# Varying a nanobody against an aldehyde-activating protein

The target is an aldehyde-activating protein from Sinorhizobium, possibly a single domain of it. The site spans several strands and their neighboring loops, including the C-terminal tail, and mixes hydrophobic and polar side chains.

Target sequence: MVMIAGGCLCGAVRYECEGDPDCSLVCYCRDCQRASGSGHVPAMSMPRERVTISGETRSYAAPGGSGKMTVRHFCPTCGSLLFSTPEVIPDFVNIYAGTLDDPSVFKPTWSFFRHSRAPWDRVPDDLPELPVST

Starting nanobody (VHH): QVQLAESGGGLVQPGGSLRLSCSASGGTFLASPMGWYRQAPGKQRELVASIFAVHDYVFNYADSVKGRFTISRDNVEKRVYLEMNNLKPEDTAVYYCNAMIHNDDYWGQGTQVTVSS

Modelled complex:
Amino acid sequence: MVMIAGGCLCGAVRYECEGDPDCSLVCYCRDCQRASGSGHVPAMSMPRERVTISGETRSYAAPGGSGKMTVRHFCPTCGSLLFSTPEVIPDFVNIYAGTLDDPSVFKPTWSFFRHSRAPWDRVPDDLPELPVST
Amino acid sequence: QVQLAESGGGLVQPGGSLRLSCSASGGTFLASPMGWYRQAPGKQRELVASIFAVHDYVFNYADSVKGRFTISRDNVEKRVYLEMNNLKPEDTAVYYCNAMIHNDDYWGQGTQVTVSS
């Protein structure tokens, strides 16, 4: 069985994921930009039941465009943004790929909100976009 | 194996309403884009509405249905719905449920919607 592991910069928070993610994506929305301090967030969606988290996190809840909440979890010691738990799919955890021990296990299949992309940020040539209504 | 089943089609008068339902089984489809397409006789299949949930809901509607149709989903029942209001004869088509899982499209068998006097 495949085990995927990661954690924060200081090592106080760790996670282990059993098996492959159900979805892997790159989000260019403004909320992801602000929350991460980056141009985009690469994330993989794992059923919550397959994720084991060690250590204490702190969180911040914010509403999206629909009014539904997304809770973003970070290490209170080093500030690393590790994963999110969205109300719209409550049985899932979105693992932020930048926190993986082995980043090469992350294989995104699409991107979204590319119209919100910063001019200095890029989209890989082979990464398709999920369309969203304008 | 992912399985999609549509229901709720039928015959209605112009201005009427219908609610389509799609049930999905055989996978973790909730973390996948799902939607409705339609095909009228002699025309290509076209997107009607789609919904995806990751950080929040992401919606996509065809211009011809904006304001009249609403896509939604029920995570507990594992269903996707299309509420169709103010129906017009131009909405007459076979409506298909779609799920895009790992870049592969899955389709239901289709349900007929007929808008006629």
């Amino acid at each position: 069985m495949v085990m995927i592991a990661g954690g924060c910069l200081c090592g106080a928070v760790r996670y282990e994921c059993e098996g492959d993610p159900d979805c892997s994506l790159v989000c260019y929305c403004r909320d992801c930009q602000r929350a991460s301090g980056s141009g985009h967030v690469p994330a993989m969606s794992m059923p919550r039941e397959r994720v084991t988290i060690s250590g204490e996190t702190r969180s911040y809840a914010a509403p999206g465009g629909s009014g539904k909440m997304t809770v973003r979890h970070f290490c209170p010691t080093c500030g690393s943004l590790l994963f999110s738990t969205p109300e719209v799919i409550p049985d899932f955890v979105n693992i932020y790929a930048g926190t993986l021990d082995d980043p090469s296990v992350f294989k995104p299949t699409w991107s979204f909100f590319r119209h919100s992309r910063a001019p200095w940020d890029r989209v890989p040539d082979d990464l398709p976009e999920l369309p969203v209504s304008t | 194996q992912v399985q999609l089943a549509e229901s709720g089609g039928g015959l209605v008068q112009p201005g009427g309403s219908l609610r389509l339902s799609c049930s999905a089984s055989g996978g973790t489809f909730l973390a996948s884009p799902m939607g409705w397409y339609r095909q009228a006789p002699g025309k290509q299949r076209e997107l009607v509405a789609s919904i995806f949930a990751v950080h929040d809901y992401v919606f996509n509607y065809a211009d011809s249905v904006k304001g009249r149709f609403t896509i939604s989903r029920d995570n507990v029942e594992k269903r996707v719905y299309l509420e169709m209001n103010n129906l017009k004869p131009e909405d007459t088509a076979v409506y298909y449920c779609n799920a895009m899982i790992h870049n592969d499209d899955y389709w239901g068998q289709g349900t007929q919607v007929t808008v006629s006097s």

All structures and binding effects here are computed, and none has been tested by experiment. Each trial alters the template, meaning the best design so far. Substitutions are always in the nanobody, and numbering runs sequentially along each chain, without an antibody scheme.

## Trial 1: Tyr57Phe

Tyr57, in the binding loop CDR2, rests against the target's Val88. Removing its hydroxyl leaves predicted binding essentially unchanged, and the template stays. Phe57 keeps the contact, so the hydroxyl seems to add little.

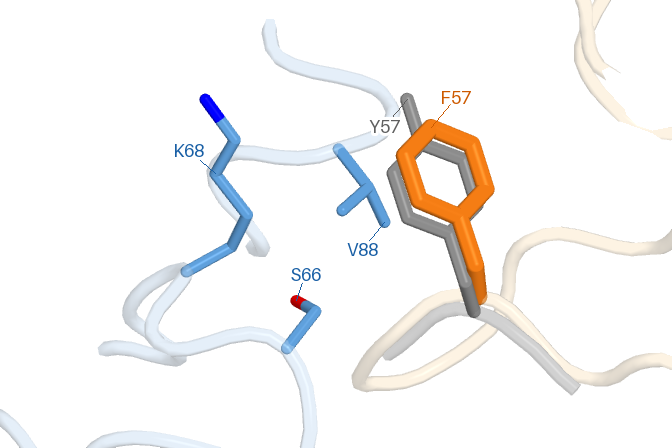
Tyr57Phe, with the old side chain gray, the new one orange, and target Ser66, Lys68 and Val88 blue. Only one of the repeated predictions is pictured each time, with dashes for its possible hydrogen bonds; the description keeps to bonds found in a majority of the models.

## Trial 2: Ala31Trp and Pro33Val

In CDR1, Ala31 touches target Phe92, while Pro33 meets target Trp110 and Leu130. The pair scores about level with the template and is not kept.

Trp31 hydrogen-bonds to target Asp22 and spreads over Cys23, Ser45, Ile89 and Phe92, but Val33 loses Trp110. Gains and losses may cancel.

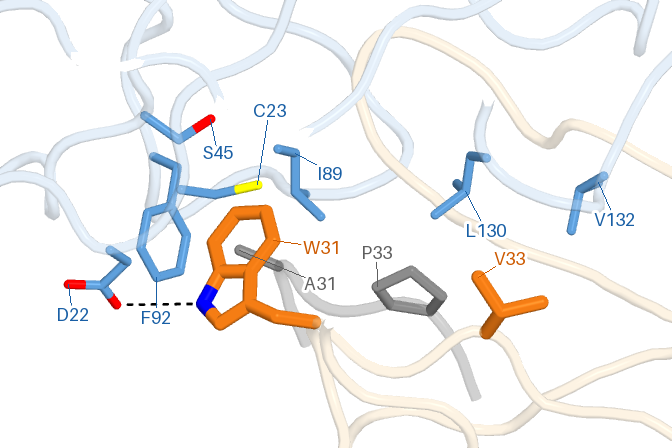
Ala31Trp and Pro33Val near target Asp22, Phe92 and Leu130.

## Trial 3: His55Leu and Asn103Lys

His55 in CDR2 touches target Cys27 and Cys32, and its backbone hydrogen-bonds to Thr70. Asn103 in CDR3 grazes target Thr109. Predicted binding is about the same, so the template stands.

Leu55 contacts target Leu25, Cys27 and Asn94 without the Thr70 bond, and Lys103 settles against Thr109. The new packing may just offset what is lost.

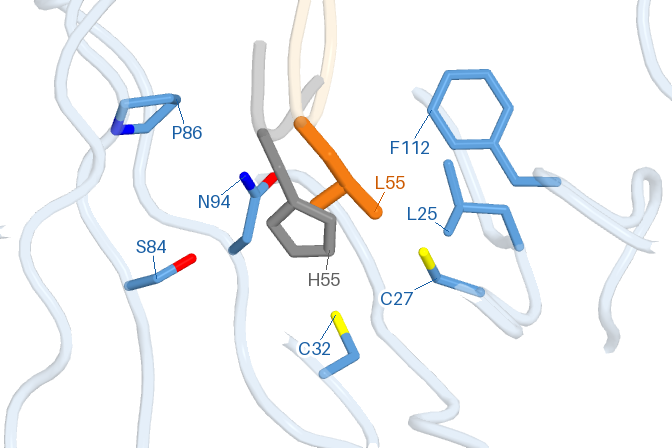
His55Leu among target Leu25, Cys27, Cys32 and Asn94.

## Trial 4: Thr28Ser and Tyr57Ile

Thr28 in CDR1 hydrogen-bonds to target Asp22, and Tyr57 leans on target Val88. This variant is superior by the score and becomes the template.

Both new residues keep the old partners. Elsewhere, binder Ala31 gains target Asp22, binder Val54 loses target Phe112, and binder His55 loses its Thr70 bond. These shifts do not explain the gain, and neither substitution can be credited alone.

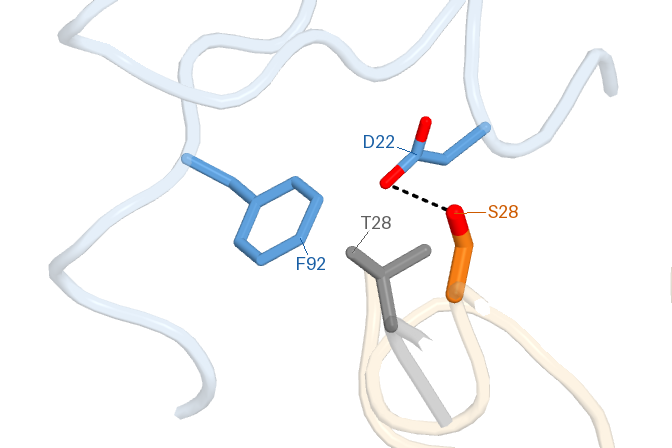
Thr28Ser beside target Asp22 and Phe92.

## Trial 5: Val54Phe

Val54 in CDR2 touches target Leu25, with a backbone hydrogen bond to Asn94. Predicted binding improves with phenylalanine, which is carried forward.

The ring retains those interactions and adds packing against target Ala43, Met44 and Asn94. It probably covers a largely nonpolar strand surface that valine is too short to reach.

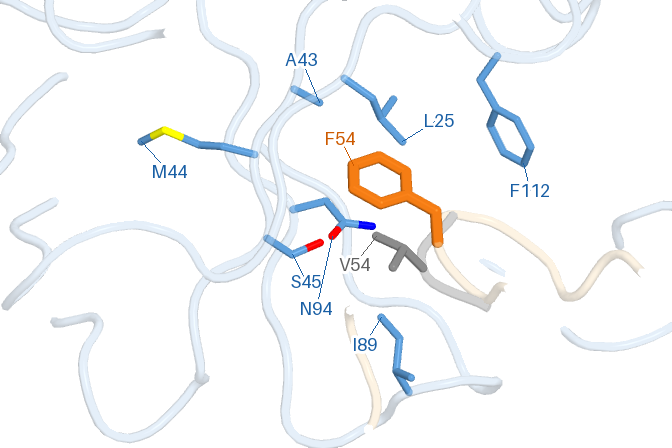
Val54Phe with target Leu25, Ala43, Met44 and Asn94.

## Trial 6: Ala53Trp and Phe59Ile

In CDR2, Ala53 sits against target Val88, and Phe59 pairs backbone to backbone with target Ser133. Predicted binding is greatly reduced, and both substitutions are dropped.

Trp53 adds target Ile89, while Ile59 has no stable contact. The bulky indole may fit poorly beside this target loop, though the two effects cannot be separated.

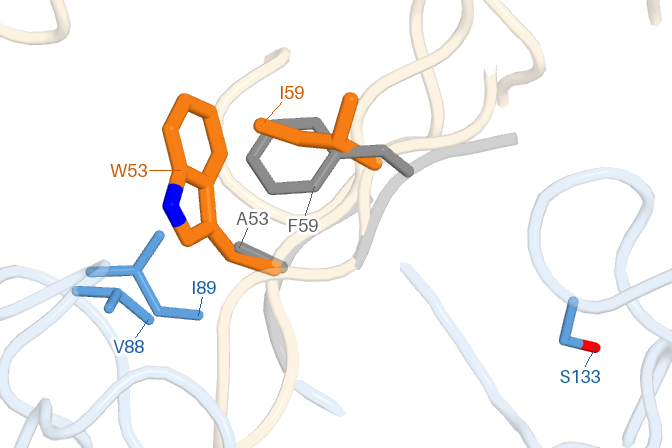
Ala53Trp and Phe59Ile with target Val88, Ile89 and Ser133.

## Trial 7: Phe54Arg and Ile57Val

Phe54 covers target Leu25, Ala43, Met44 and Asn94, and Ile57 touches target Val88. The variant is inferior by the score and is set aside.

Val57 still reaches Val88, but Arg54 retains only Leu25. A charged, flexible side chain is probably a poor match for this hydrophobic patch.

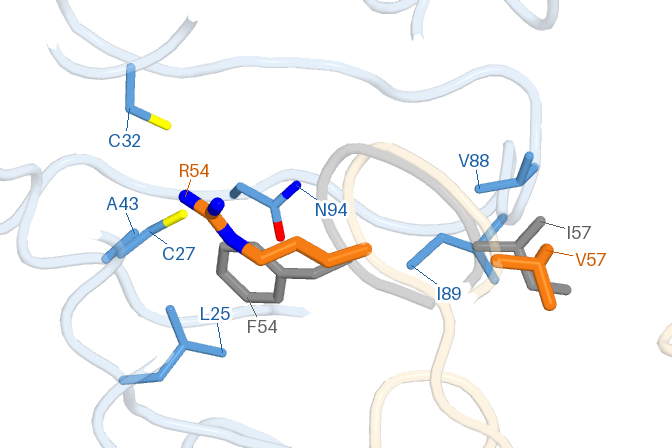
Phe54Arg and Ile57Val near target Leu25, Ala43, Val88 and Asn94.

## Trial 8: Phe52Tyr and Phe54Val

Phe52 in CDR2 contacts target Cys23, Leu25, Phe112 and Leu130, next to the patch under Phe54. Predicted binding falls sharply, leaving the template in place.

Tyr52 loses Cys23 and Leu25, and Val54 gives up target Ala43 and Met44. Undoing trial 5 likely accounts for some of the drop, with tyrosine's share uncertain.

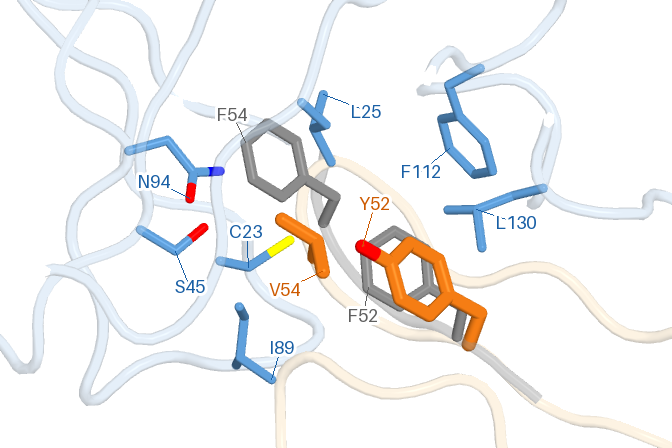
Phe52Tyr and Phe54Val with target Cys23, Leu25, Phe112 and Leu130.

## Trial 9: Phe54Leu

Here the ring lying over target Leu25, Ala43, Met44 and Asn94 is replaced on its own. By the score, leucine is far inferior, so Phe54 stays.

Leu54 keeps Leu25 and Asn94, including the backbone bond, but misses Ala43 and Met44. Hydrophobicity alone appears insufficient without the ring's reach and flat shape.

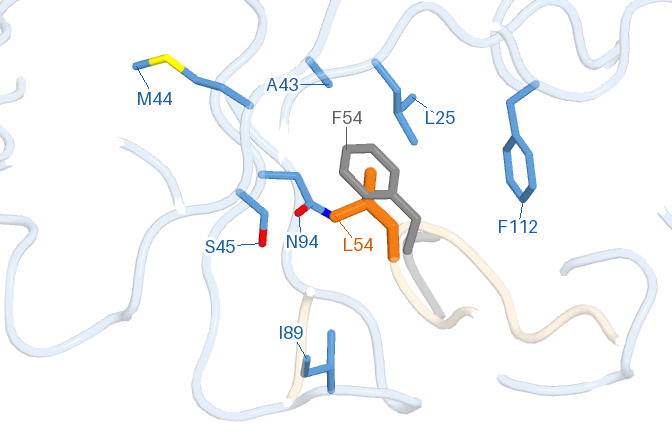
Phe54Leu beside target Leu25, Ala43, Met44 and Asn94.

## Trial 10: Ile57Gly

This substitution removes the side chain that rests on target Val88. Predicted binding is much reduced, and Ile57 is retained.

Gly57 only brushes Val88, and binder Phe59 loses its backbone bond to target Ser133. Glycine may both sacrifice packing and loosen CDR2.

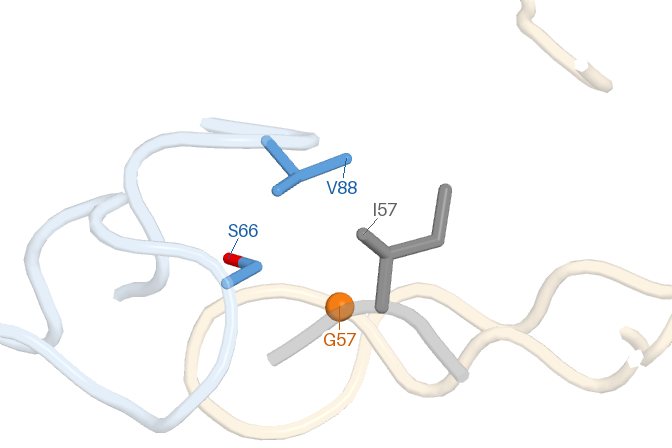
Ile57Gly near target Ser66 and Val88.

## Trial 11: Phe52Val and Asp56Gln

Phe52 bridges target Cys23, Leu25, Phe112 and Leu130. Asp56, also in CDR2, hydrogen-bonds to the backbone of target Gly65 and Ser66 and to the Ser66 side chain. The pair proves far inferior by the score and is discarded.

Val52 loses Cys23 and Leu25, while Gln56 leaves the loop for target Phe113. A short carboxylate plausibly suits that loop's hydrogen-bond donors, but either substitution could drive the decline.

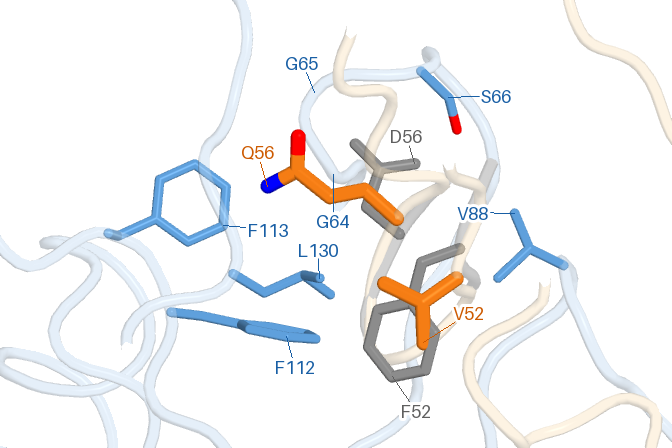
Phe52Val and Asp56Gln with target Gly65, Ser66, Phe112 and Phe113.

## Trial 12: Phe54Tyr and Phe59Leu

Phe54 lies on the patch around target Ala43, and the Phe59 backbone bonds to target Ser133. Predicted binding drops steeply, so neither substitution is kept.

Leu59 preserves the Ser133 bond. Tyr54 gains target Cys27 but loses Met44 and the backbone bond to Asn94, suggesting that its hydroxyl is hard to accommodate. A cost from Leu59 remains possible.

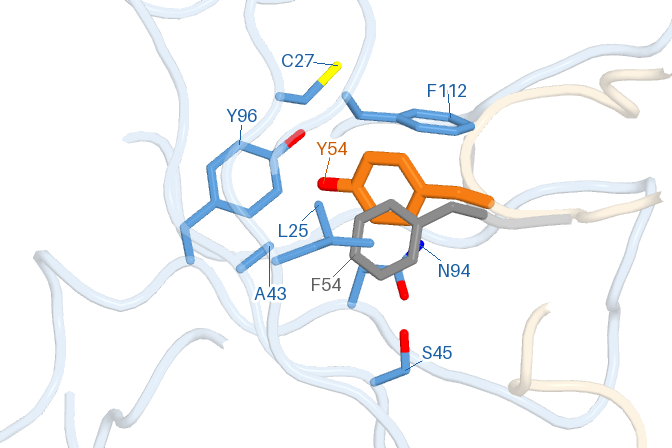
Phe54Tyr among target Leu25, Cys27, Ala43 and Asn94.

## Trial 13: Phe52Tyr and Phe59Ser

Phe52 spans target Cys23, Leu25, Phe112 and Leu130, while Phe59 holds target Ser133 through its backbone. Predicted binding is roughly unchanged, and the template remains.

Tyr52 keeps all those partners this time, and Ser59 merely skims target Val132. The Ser133 backbone bond thus seems dispensable here, although new CDR1 contacts with target Asp22 and Cys23 may compensate.

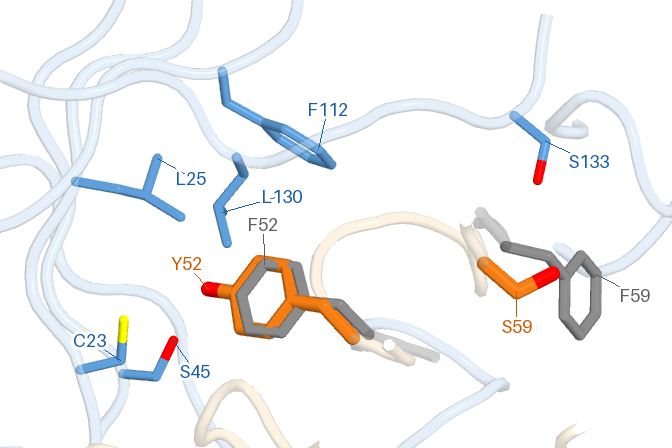
Phe52Tyr and Phe59Ser near target Cys23, Leu25, Leu130 and Ser133.

## Trial 14: Ala31Asn and Phe52Val

Ala31 touches target Phe92, and Phe52 reaches from target Phe112 and Leu130 to Cys23 and Leu25. The result is far inferior by the score and is not adopted.

Asn31 adds hydrogen bonds to target Asp22 and Ser45, yet Val52 again loses Cys23 and Leu25. The polar gains apparently cannot replace the aromatic packing.

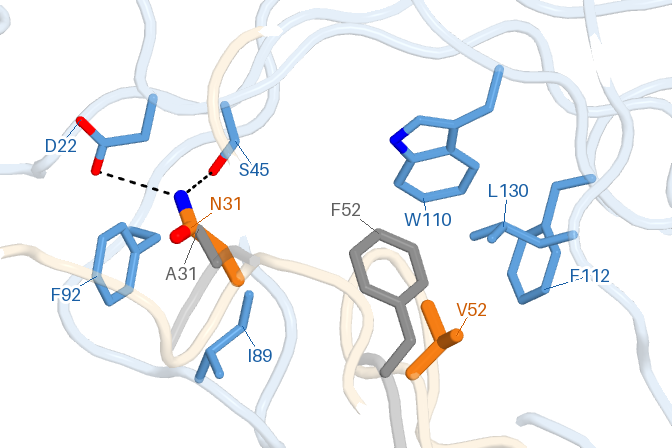
Ala31Asn and Phe52Val with target Asp22, Ser45, Phe92 and Phe112.

## Trial 15: Pro33Leu and His55Asn

Pro33 contacts target Trp110 and Leu130. In this template, His55 touches target Cys32 and Tyr96 and hydrogen-bonds to Thr70 and Ser84. Predicted binding is improved, and both substitutions enter the template.

Leu33 meets target Trp110 and Pro131. Asn55 keeps the Thr70 and Ser84 bonds and adds one to target Asn94, while binder Leu30 and Ala31 gain target Cys23. Better polar pairing, a resettled CDR1 or both could be responsible.

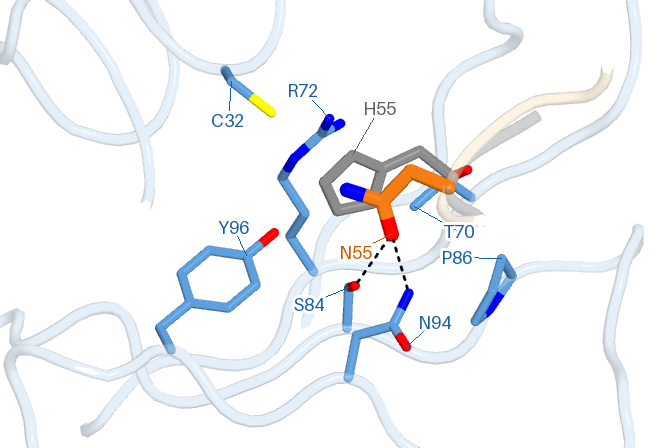
His55Asn among target Thr70, Ser84, Asn94 and Tyr96.

## Trial 16: Phe52Tyr and His102Tyr

Phe52 now contacts target Leu25, Trp110, Phe112 and Leu130, and His102 in CDR3 touches target Thr109. The variant is far inferior by the score, so the template holds. Its binding arrangement cannot be modeled reliably, leaving no contacts to explain the result.

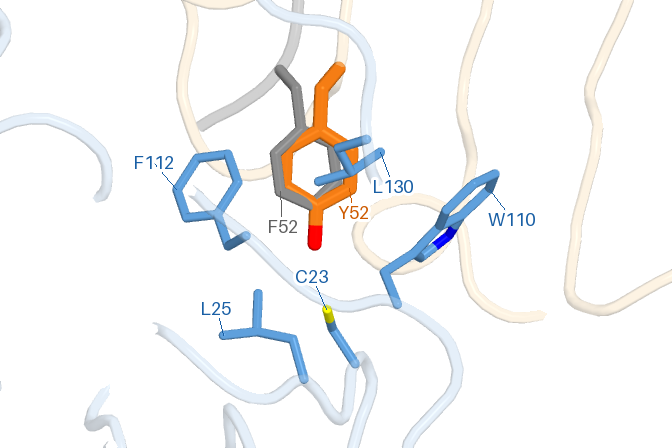
Phe52Tyr with target Leu25, Trp110, Phe112 and Leu130.

## Trial 17: Phe52Leu and Phe54Tyr

Both rings touch target Leu25 and Phe112, with Phe54 also reaching Cys23, Ala43, Met44 and Asn94. Predicted binding is strongly reduced, and the pair is rejected.

Leu52 retains only target Leu130. Tyr54 picks up target Ile89 but loses Cys23, Ala43 and Met44. Eroded packing at the center of the interface is the likely cause.

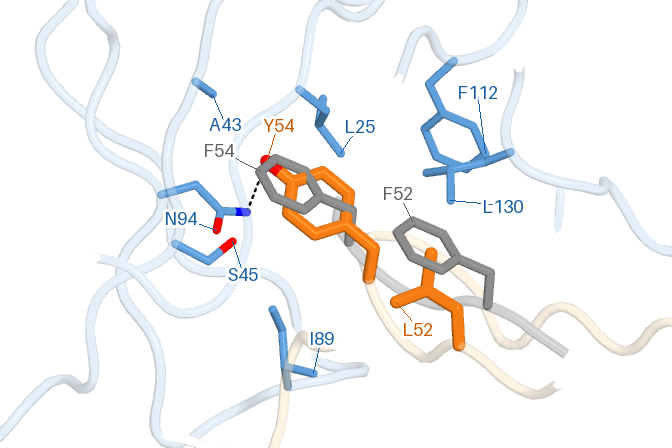
Phe52Leu and Phe54Tyr near target Leu25, Ile89, Phe112 and Leu130.

## The best design and what the target favors

The trial 15 design is best overall and far superior to the start by the score, with a confidently predicted interface. It carries Thr28Ser, Pro33Leu, Val54Phe, His55Asn and Tyr57Ile.

Final sequence: QVQLAESGGGLVQPGGSLRLSCSASGGSFLASLMGWYRQAPGKQRELVASIFAFNDIVFNYADSVKGRFTISRDNVEKRVYLEMNNLKPEDTAVYYCNAMIHNDDYWGQGTQVTVSS

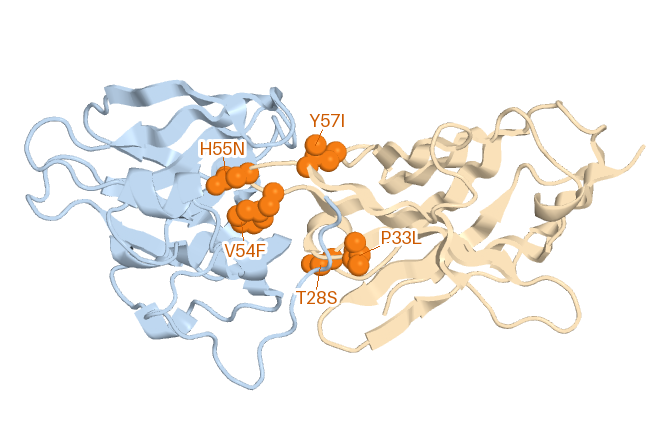
The final complex, with the target pale blue, the binder pale orange and side chains differing from the start as orange spheres.

The predictions favor an interface centered on CDR2, with phenylalanines at binder positions 52 and 54 over target Leu25 and Phe112. The evidence is clearest at 54, where the ring reaches target Ala43 and Met44 and outranks valine and leucine in single substitutions. Position 52 appears to need a ring too, though tyrosine is tolerated in only one of its pairings.

Around this core, the models favor short polar side chains: Asn55 toward target Ser84 and Asn94, and Asp56 toward target Gly65 and Ser66. Hydrophobic support comes from Ile57 on target Val88 and Leu33 on target Trp110.

They argue against smaller aliphatic residues at 54 and glycine at 57. Paired substitutions also caution, less directly, against arginine or tyrosine at 54, valine or leucine at 52, tryptophan at 53 and glutamine at 56.